# Fitting a nanobody to a Streptomyces polyketide cyclase family protein

An arginine, long and positively charged, sits between a glutamate and an alanine on a helix of the target, a Streptomyces protein of the polyketide cyclase / dehydrase and lipid transport family. The binder is a nanobody (VHH) of 121 residues.

Target sequence: MATFRFDTRVAQDPDRVWAVLTDVSMIPQWFPAVQEAHFDGTHRRLTTAEGTLKSLVVTKDDALRRFQYRFVEGMPQPIDFHLGTIDVLPDASGSRVVYSQEILPETLAPIVERAVGEGIAGIARYFAAHS

Starting nanobody: EVQLVESGGGVVQPGGSLRLSCAASGFTFSSYSMSWVRQAPGKGPEWVSAISKDGDRSYYADSVKGRFTISRDNSKNTLYLQMNSLRPEDTALYYCAKDDYSWTKIKYDISSQGTLVTVSS

Backbone model:
Amino acid sequence: MATFRFDTRVAQDPDRVWAVLTDVSMIPQWFPAVQEAHFDGTHRRLTTAEGTLKSLVVTKDDALRRFQYRFVEGMPQPIDFHLGTIDVLPDASGSRVVYSQEILPETLAPIVERAVGEGIAGIARYFAAHS
Amino acid sequence: EVQLVESGGGVVQPGGSLRLSCAASGFTFSSYSMSWVRQAPGKGPEWVSAISKDGDRSYYADSVKGRFTISRDNSKNTLYLQMNSLRPEDTALYYCAKDDYSWTKIKYDISSQGTLVTVSS
Repeated sequence: MATFRFDTRVAQDPDRVWAVLTDVSMIPQWFPAVQEAHFDGTHRRLTTAEGTLKSLVVTKDDALRRFQYRFVEGMPQPIDFHLGTIDVLPDASGSRVVYSQEILPETLAPIVERAVGEGIAGIARYFAAHS
Repeated sequence: EVQLVESGGGVVQPGGSLRLSCAASGFTFSSYSMSWVRQAPGKGPEWVSAISKDGDRSYYADSVKGRFTISRDNSKNTLYLQMNSLRPEDTALYYCAKDDYSWTKIKYDISSQGTLVTVSS
């Protein structure tokens, strides 16, 4: 199983960060590859220039500030296991955002590593540009 | 336009070896991870190996781990697959693919290209 974890610190408090990152409609604001995002109550549908990705939201825990999802459609290969996790943690200077993914088969690992890396960088840029 | 041209397939006995090549053009090769995909007669596609854009991480399906080695030469825009200890179940049409966020089934579903590997006694 391949696993990737990245983090960044942002100046905003955890509740503000949490509100942005759990609002599916905000994803295009911080994830550059996503052009449109739609949430139907259980699934996210993300439109990119290269196609559409669909994921199931499996955890939204407001007490932990933990958001987890699983890809279900749109990956270039069948998925045996996938979990994406975003945690929003208190930090002395605001918040720390931790973004990780786990993937099987491991032949999906380069795509997942790129997605997590671009995602954490986009989060950092978004909160740097917004007060 | 993205162009990927596979070569190096052939007929080999069980236990034999082959080295596949994929010549890439029409995109910045060194900016993308790459994959080898195979399709056996009457079966769906199977991703057998993937390699990071700079070549420092390689990944394999369980069916080929320890037998196949993926590599790339970014100065030649070329992807490789060294296949050792070949088995009859490795018989398939082999394609290379540029890794994207989306499903690009058309690239290998409609292609008569690829390089054929036949493992038979």

Every structure and binding effect described here is computed, and none is measured. Residues are numbered sequentially along each chain, without an antibody numbering scheme. Each design mutates the incumbent, the best design so far, and is compared with it. The starting nanobody has no reliable modelled position on the target.

## The nanobody's loops and neighbouring strands

Problem: Does Y59W disrupt the nanobody's association with the target?

Solution: Yes, association is predicted to suffer. Just past the binder's second loop, CDR2, tyrosine gives way to a larger aromatic side chain. Neither version is placed reliably, so contacts cannot explain the loss.

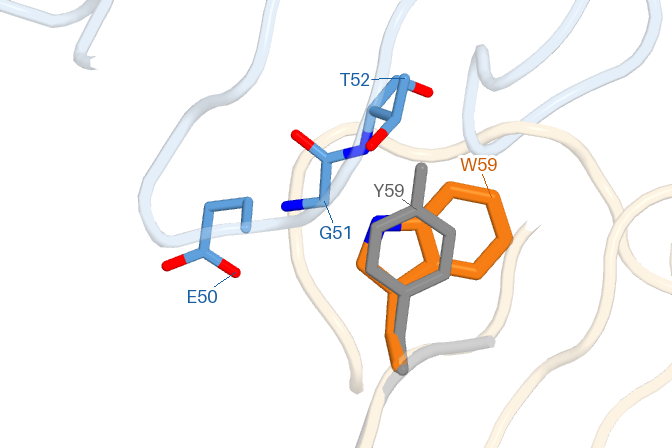
Y59W near target Glu50, Gly51 and Thr52, with the old binder overlaid on the new pose, the old side chain gray, the new one orange and target residues blue. Dashes in these pictures mark polar contacts in a single prediction; a bond that most other predictions lack is treated as absent in the text.

Problem: How does A50T/Y101I/W103F fare against the target compared with the incumbent?

Solution: It fares worse in the prediction. The binder gains a threonine at the base of CDR2, and two aromatics in its third loop, CDR3, become smaller hydrophobic residues. The binding geometry remains uncertain.

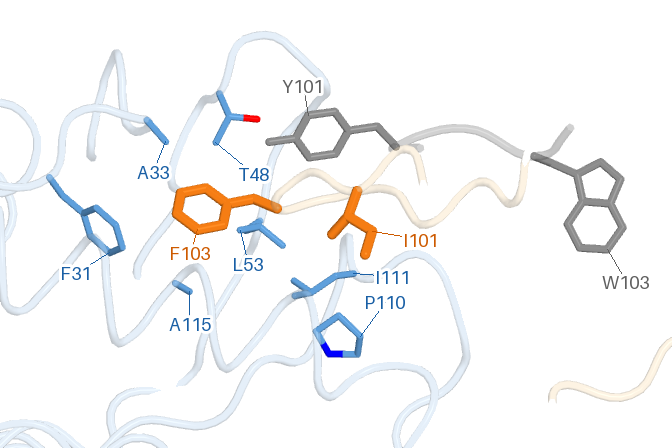
W103F and Y101I near target Phe31, Leu53 and Ile111, with the old binder overlaid on the new pose.

Problem: Any binding benefit from S33V/S102Y?

Solution: None, it is a predicted liability. Small polar serines in the binder's first loop, CDR1, and in CDR3 become bulkier and greasier, with no dependable contacts to show why that hurts.

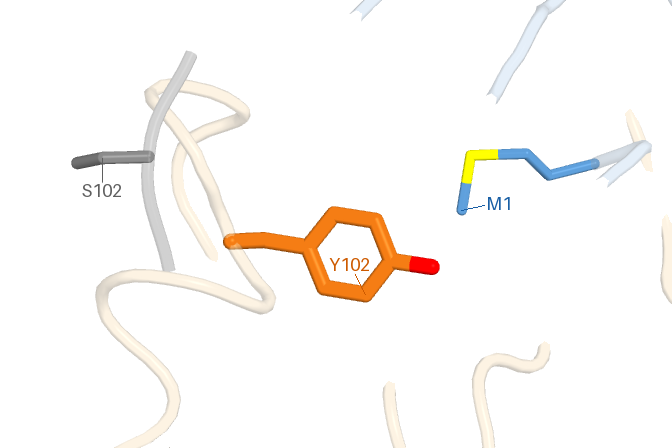
S102Y near target Met1, with the old binder overlaid on the new pose.

Problem: How does binding shift, if at all, with D100F/Y108L?

Solution: Predicted binding shifts downward. CDR3 trades an acid and a tyrosine for hydrophobic residues and still finds no settled placement. The starting nanobody remains the incumbent.

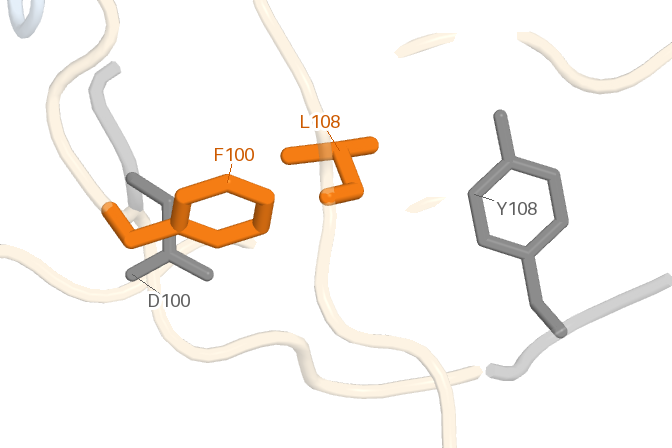
D100F and Y108L, with the old binder overlaid on the new pose and no target residue close enough to draw.

Problem: Does Y101G/W103L/I106L do anything to binding at all?

Solution: Yes, it strengthens predicted binding, and all three mutations are carried forward. A credible complex appears, in which binder Gly101 makes a backbone hydrogen bond to target Arg114, the helix arginine. Binder Leu103 rests against target Leu53, and binder Leu106 against target Ile111.

Shedding two large rings may let CDR3 approach the helix, with glycine lending flexibility and the leucines covering hydrophobic surface. The mutations arrive together, so none earns individual credit.

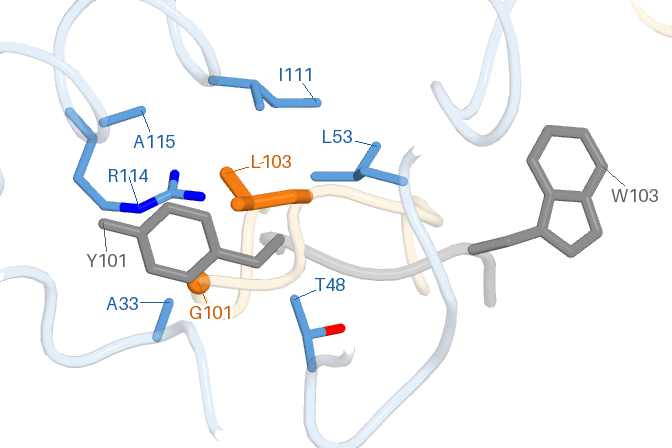
W103L and Y101G near target Leu53, Ile111 and Arg114, with the old binder overlaid on the new pose.

## The target helix around Pro110

Problem: Does A50K/G101S/S102Q disrupt association with the target?

Solution: Yes, predicted association is severely disrupted. In the incumbent, binder Ala50 lies against target Pro110, binder Gly101 and Ser102 make backbone hydrogen bonds to target Arg114, and that serine also bonds to target Glu50. The variant has no trustworthy placement. All three side chains grow, which may crowd a close fit.

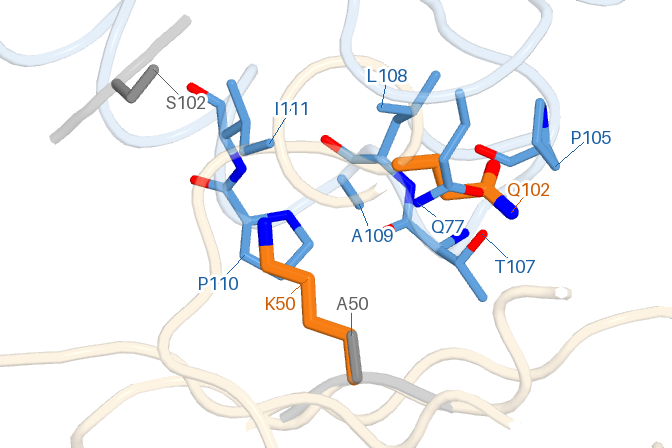
S102Q and A50K overlaid on the earlier pose, near target Gln77, Pro110 and Ile111.

Problem: How does S33I/S58A fare compared with the incumbent?

Solution: It is predicted to fare better and becomes the incumbent. Binder Ile33 meets target Pro110 as serine did, plausibly offering the ring more nonpolar surface. In CDR2, Ala58 grazes target Glu106, where serine had no lasting contact.

The surroundings adjust too. Binder Trp47 moves from target Gln77 to Glu106, and binder Tyr60 gains a backbone hydrogen bond to that glutamate. Binder Tyr59 leaves it to hydrogen-bond with target Glu113, while binder Ala50 loses target Pro110. Either mutation, or both, could drive the gain.

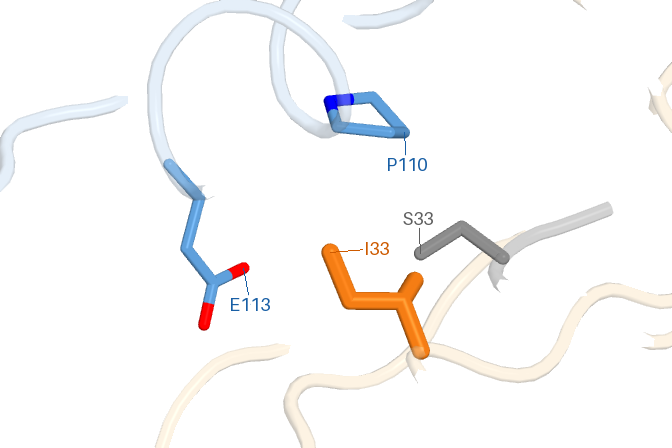
S33I beside target Pro110 and Glu113.

## The target's Phe31 patch and Glu50 loop

Problem: Any binding benefit from R57D/L103Y?

Solution: None, it is a large predicted liability. Binder Arg57, in CDR2, lies against target Phe4, and binder Leu103 now sits among target Phe31, Ala33 and Ala115. With the first reversed in charge and the second enlarged, the complex loses definition. This design alone cannot apportion the damage.

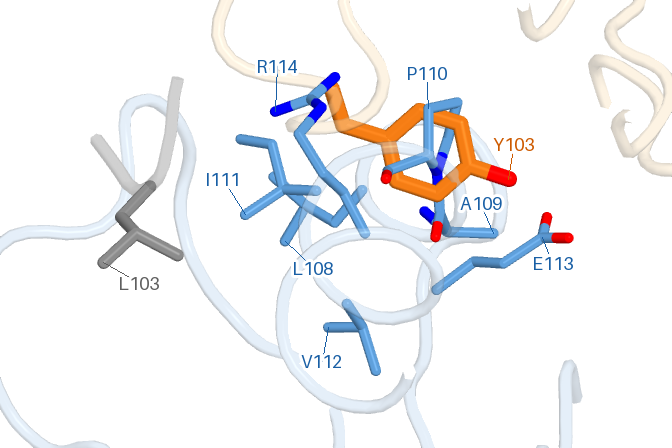
L103Y overlaid on the earlier pose, with the target helix from Leu108 to Arg114.

Problem: How does binding shift, if at all, with L103Y alone?

Solution: Predicted binding shifts sharply downward. This mutation suffices to unsettle the complex, leaving the effect of R57D unknown. Target Phe31, Ala33 and Ala115 form a nonpolar patch that accommodates leucine, and tyrosine's longer, rigid, hydroxyl-tipped side chain probably fits it poorly.

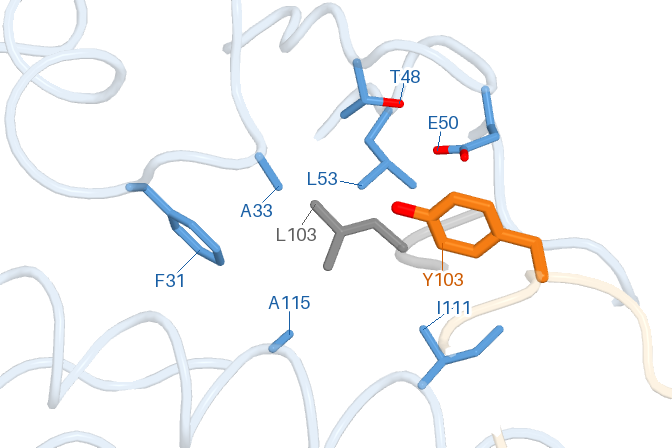
L103Y overlaid on the earlier pose, near target Phe31, Ala33 and Ala115.

Problem: Does D99N/G101N/L103G do anything to binding?

Solution: Yes, it greatly weakens predicted binding. In the incumbent's CDR3, Asp99 forms a salt bridge with target Arg114, while binder Gly101 brushes that arginine and binder Leu103 covers the nonpolar patch. The variant cannot be placed with confidence. Lost charge, crowding near the arginine and an uncovered patch are all plausible causes.

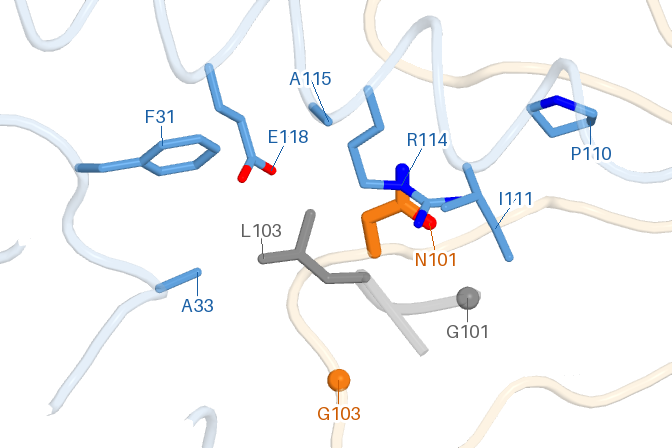
L103G and G101N overlaid on the earlier pose, near target Phe31, Arg114 and Ala115.

Problem: Does S52E/S102R/T104V disrupt association?

Solution: Yes, modelled association is badly disrupted. Beforehand, binder Ser52 skims target Glu113, and binder Ser102 contacts target Glu50 and Arg114. Binder Thr104 hydrogen-bonds to the backbone of target Glu50 and leans on target Gly51 and Leu53.

No reliable arrangement survives. The new glutamate and arginine may each meet a like charge, and valine keeps threonine's shape but lacks its hydrogen-bonding hydroxyl.

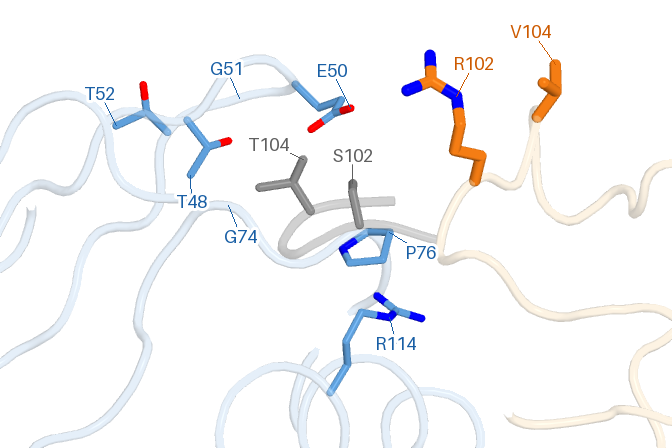
T104V and S102R overlaid on the earlier pose, near target Glu50, Gly51 and Arg114.

## The target's first strand and the adjoining helix

Problem: How does Y59W fare against the present incumbent?

Solution: It fares far better in the prediction and is carried forward. Binder Tyr59 lies against target Ala2, Phe4 and Ala109 and hydrogen-bonds to target Glu113. Tryptophan gives up that bond but keeps the nonpolar contacts and also presses against target Glu106 and Glu113.

Its broader ring system probably spans the surface between strand and helix more fully. The same mutation is unfavourable in the starting nanobody, which suggests that tryptophan helps only once the rest of the binder holds it over this surface.

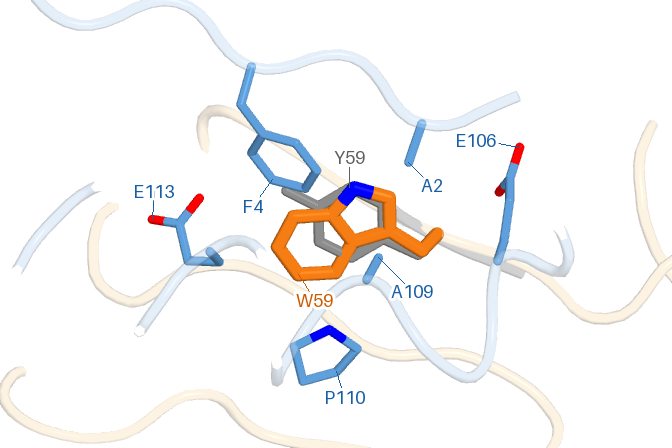
Y59W among target Ala2, Phe4, Glu106, Ala109 and Glu113.

Problem: Any binding benefit from S52G/D99E/S102T?

Solution: None, it is a computed liability. Binder Glu99 keeps aspartate's charge, yet rests on target Pro110 instead of pairing with Arg114. Binder Thr102 retains target Glu50 but loses the backbone bond to the arginine, and binder Gly52 drops a faint contact with target Glu113.

Elsewhere, binder Leu103 slides from target Phe31 and Ala33 to Leu53 and Met75. Binder Arg57 trades its salt bridge with target Glu113 for a hydrogen bond to the backbone of target Thr3. Even conservative mutations can apparently shift the fit.

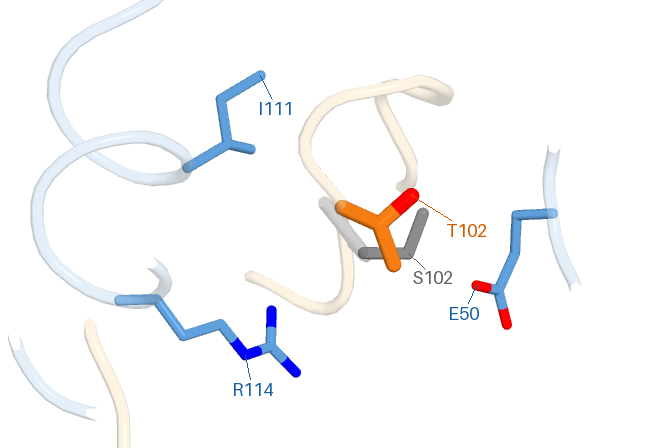
S102T with target Glu50, Ile111 and Arg114.

## Along the target helix from Thr107 to Arg114

Problem: How does binding shift, if at all, with Y108K?

Solution: Predicted binding shifts steeply downward. Binder Tyr108, late in CDR3, only grazes target Thr107, yet lysine leaves the complex ill defined. So slight a contact does not explain the loss. Perhaps the ring supports the loop's own shape.

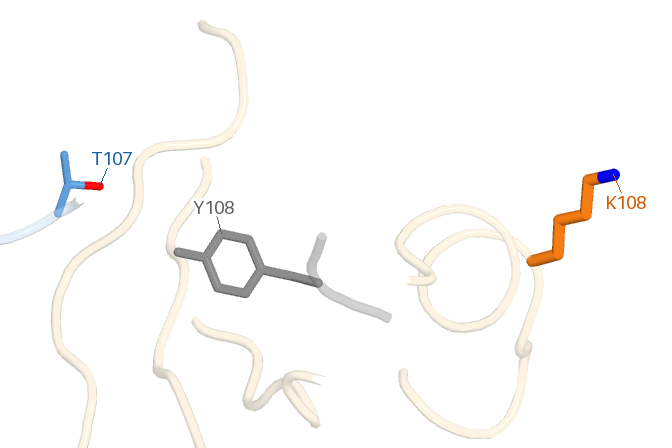
Y108K overlaid on the earlier pose, beside target Thr107.

Problem: Does I33R/L103Y/L106Y do anything to binding?

Solution: Yes, it weakens expected binding severely. Binder Ile33 sits against target Pro110 and Glu113, binder Leu103 on the nonpolar patch, and binder Leu106 against target Pro76, Gln77 and Ile111. Larger, more polar replacements leave no convincing complex. L103Y is harmful alone in an earlier incumbent, so the other two cannot be judged separately.

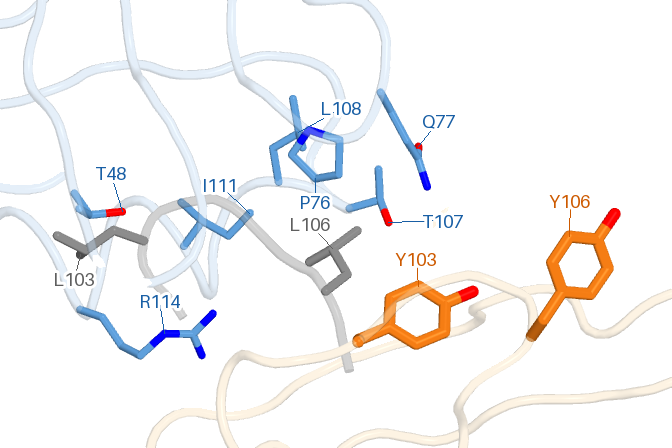
L103Y and L106Y overlaid on the earlier pose, near target Pro76, Gln77 and Ile111.

Problem: Does W59Y/Y108R disrupt association?

Solution: Yes, predicted association is heavily disrupted, and the placement becomes uncertain. The binder surrenders the broad strand and helix coverage of Trp59, along with its light Tyr108 contact to target Thr107. Tyrosine at binder position 59 supports a defined complex in an earlier incumbent, so the arginine probably adds harm, echoing lysine at the same position.

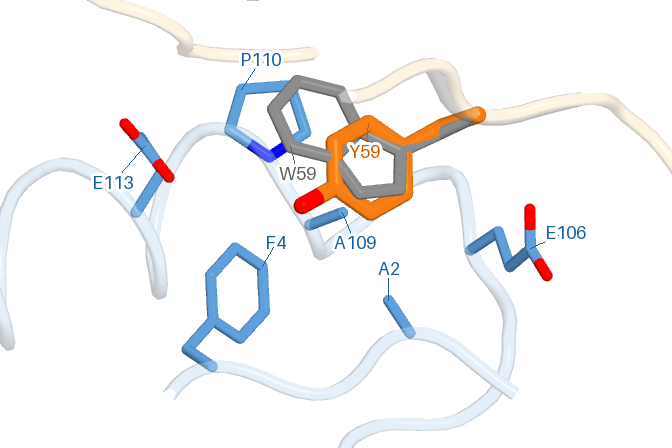
W59Y overlaid on the earlier pose, near target Phe4, Ala109 and Glu113.

Problem: How does I33M/D99N/L106V fare compared with the incumbent?

Solution: It is predicted to fare far worse. Binder Met33 keeps isoleucine's contacts and adds target Phe4. However, neutral binder Asn99 loses the salt bridge to target Arg114 and rests on Pro110, while the shorter binder Val106 keeps target Ile111 but loses Pro76 and Gln77.

Binder Arg57 also loses its salt bridge to target Glu113, binder Trp59 its packing there, and binder Ser102 its backbone bond to target Arg114. A new salt bridge from binder Lys107 to target Glu50 apparently cannot compensate.

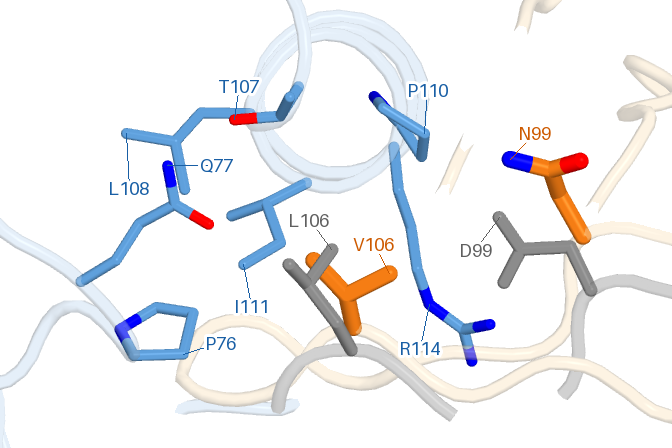
L106V and D99N with target Pro76, Gln77, Ile111 and Arg114.

Problem: Any binding benefit from W59V/G101Y?

Solution: None, it is a major predicted liability, with no dependable docking arrangement. Valine is probably too small to reach from target Phe4 across the helix as tryptophan does. Restoring tyrosine at binder position 101 may also obstruct the backbone bond that glycine makes to target Arg114.

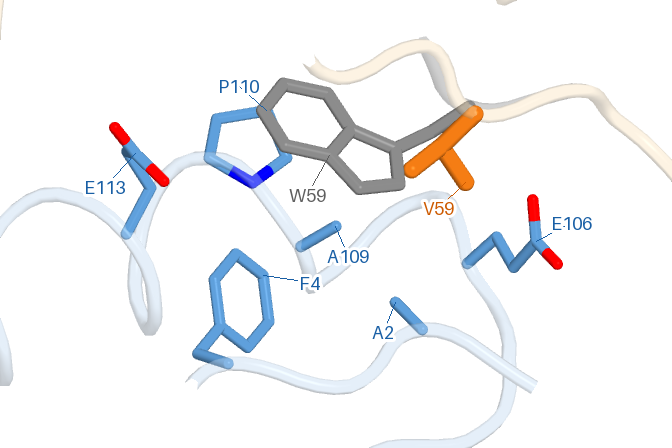
W59V overlaid on the earlier pose, near target Ala2, Phe4 and Ala109.

## The whole interface

The best design overall carries S33I/S58A/Y59W/Y101G/W103L/I106L. It is predicted to bind far better than the starting nanobody, and its interface is modelled with moderate confidence.

Final nanobody: EVQLVESGGGVVQPGGSLRLSCAASGFTFSSYIMSWVRQAPGKGPEWVSAISKDGDRAWYADSVKGRFTISRDNSKNTLYLQMNSLRPEDTALYYCAKDDGSLTKLKYDISSQGTLVTVSS

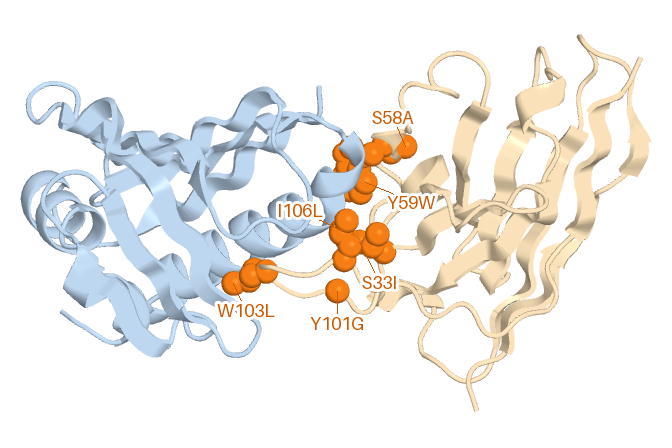
The final complex, with the target pale blue, the binder pale orange and side chains that differ from the start as orange spheres.

The predictions favor a binder that covers the target helix and the nonpolar surfaces beside it. The clearest evidence, from single mutations, supports tryptophan at binder position 59, over target Ala2, Phe4 and Ala109, and leucine at binder position 103, against target Phe31, Ala33 and Ala115. Combined mutations also support aliphatic side chains at binder positions 33 and 106: isoleucine on target Pro110, and leucine between target Pro76 and Ile111.

Around that packing, the favored design holds target Arg114 with a short acid, binder Asp99, and with backbone bonds from the small binder residues Gly101 and Ser102. Binder Thr104 offers a hydroxyl to the backbone of target Glu50, while binder Arg57 and Lys65 pair with target Glu113 and Glu106, respectively.

The predictions disfavor tyrosine at binder position 103 and a positive charge in place of binder Tyr108. Less certainly, because these mutations come in groups, they argue against enlarging binder positions 101 and 102 or against neutralizing or lengthening binder Asp99.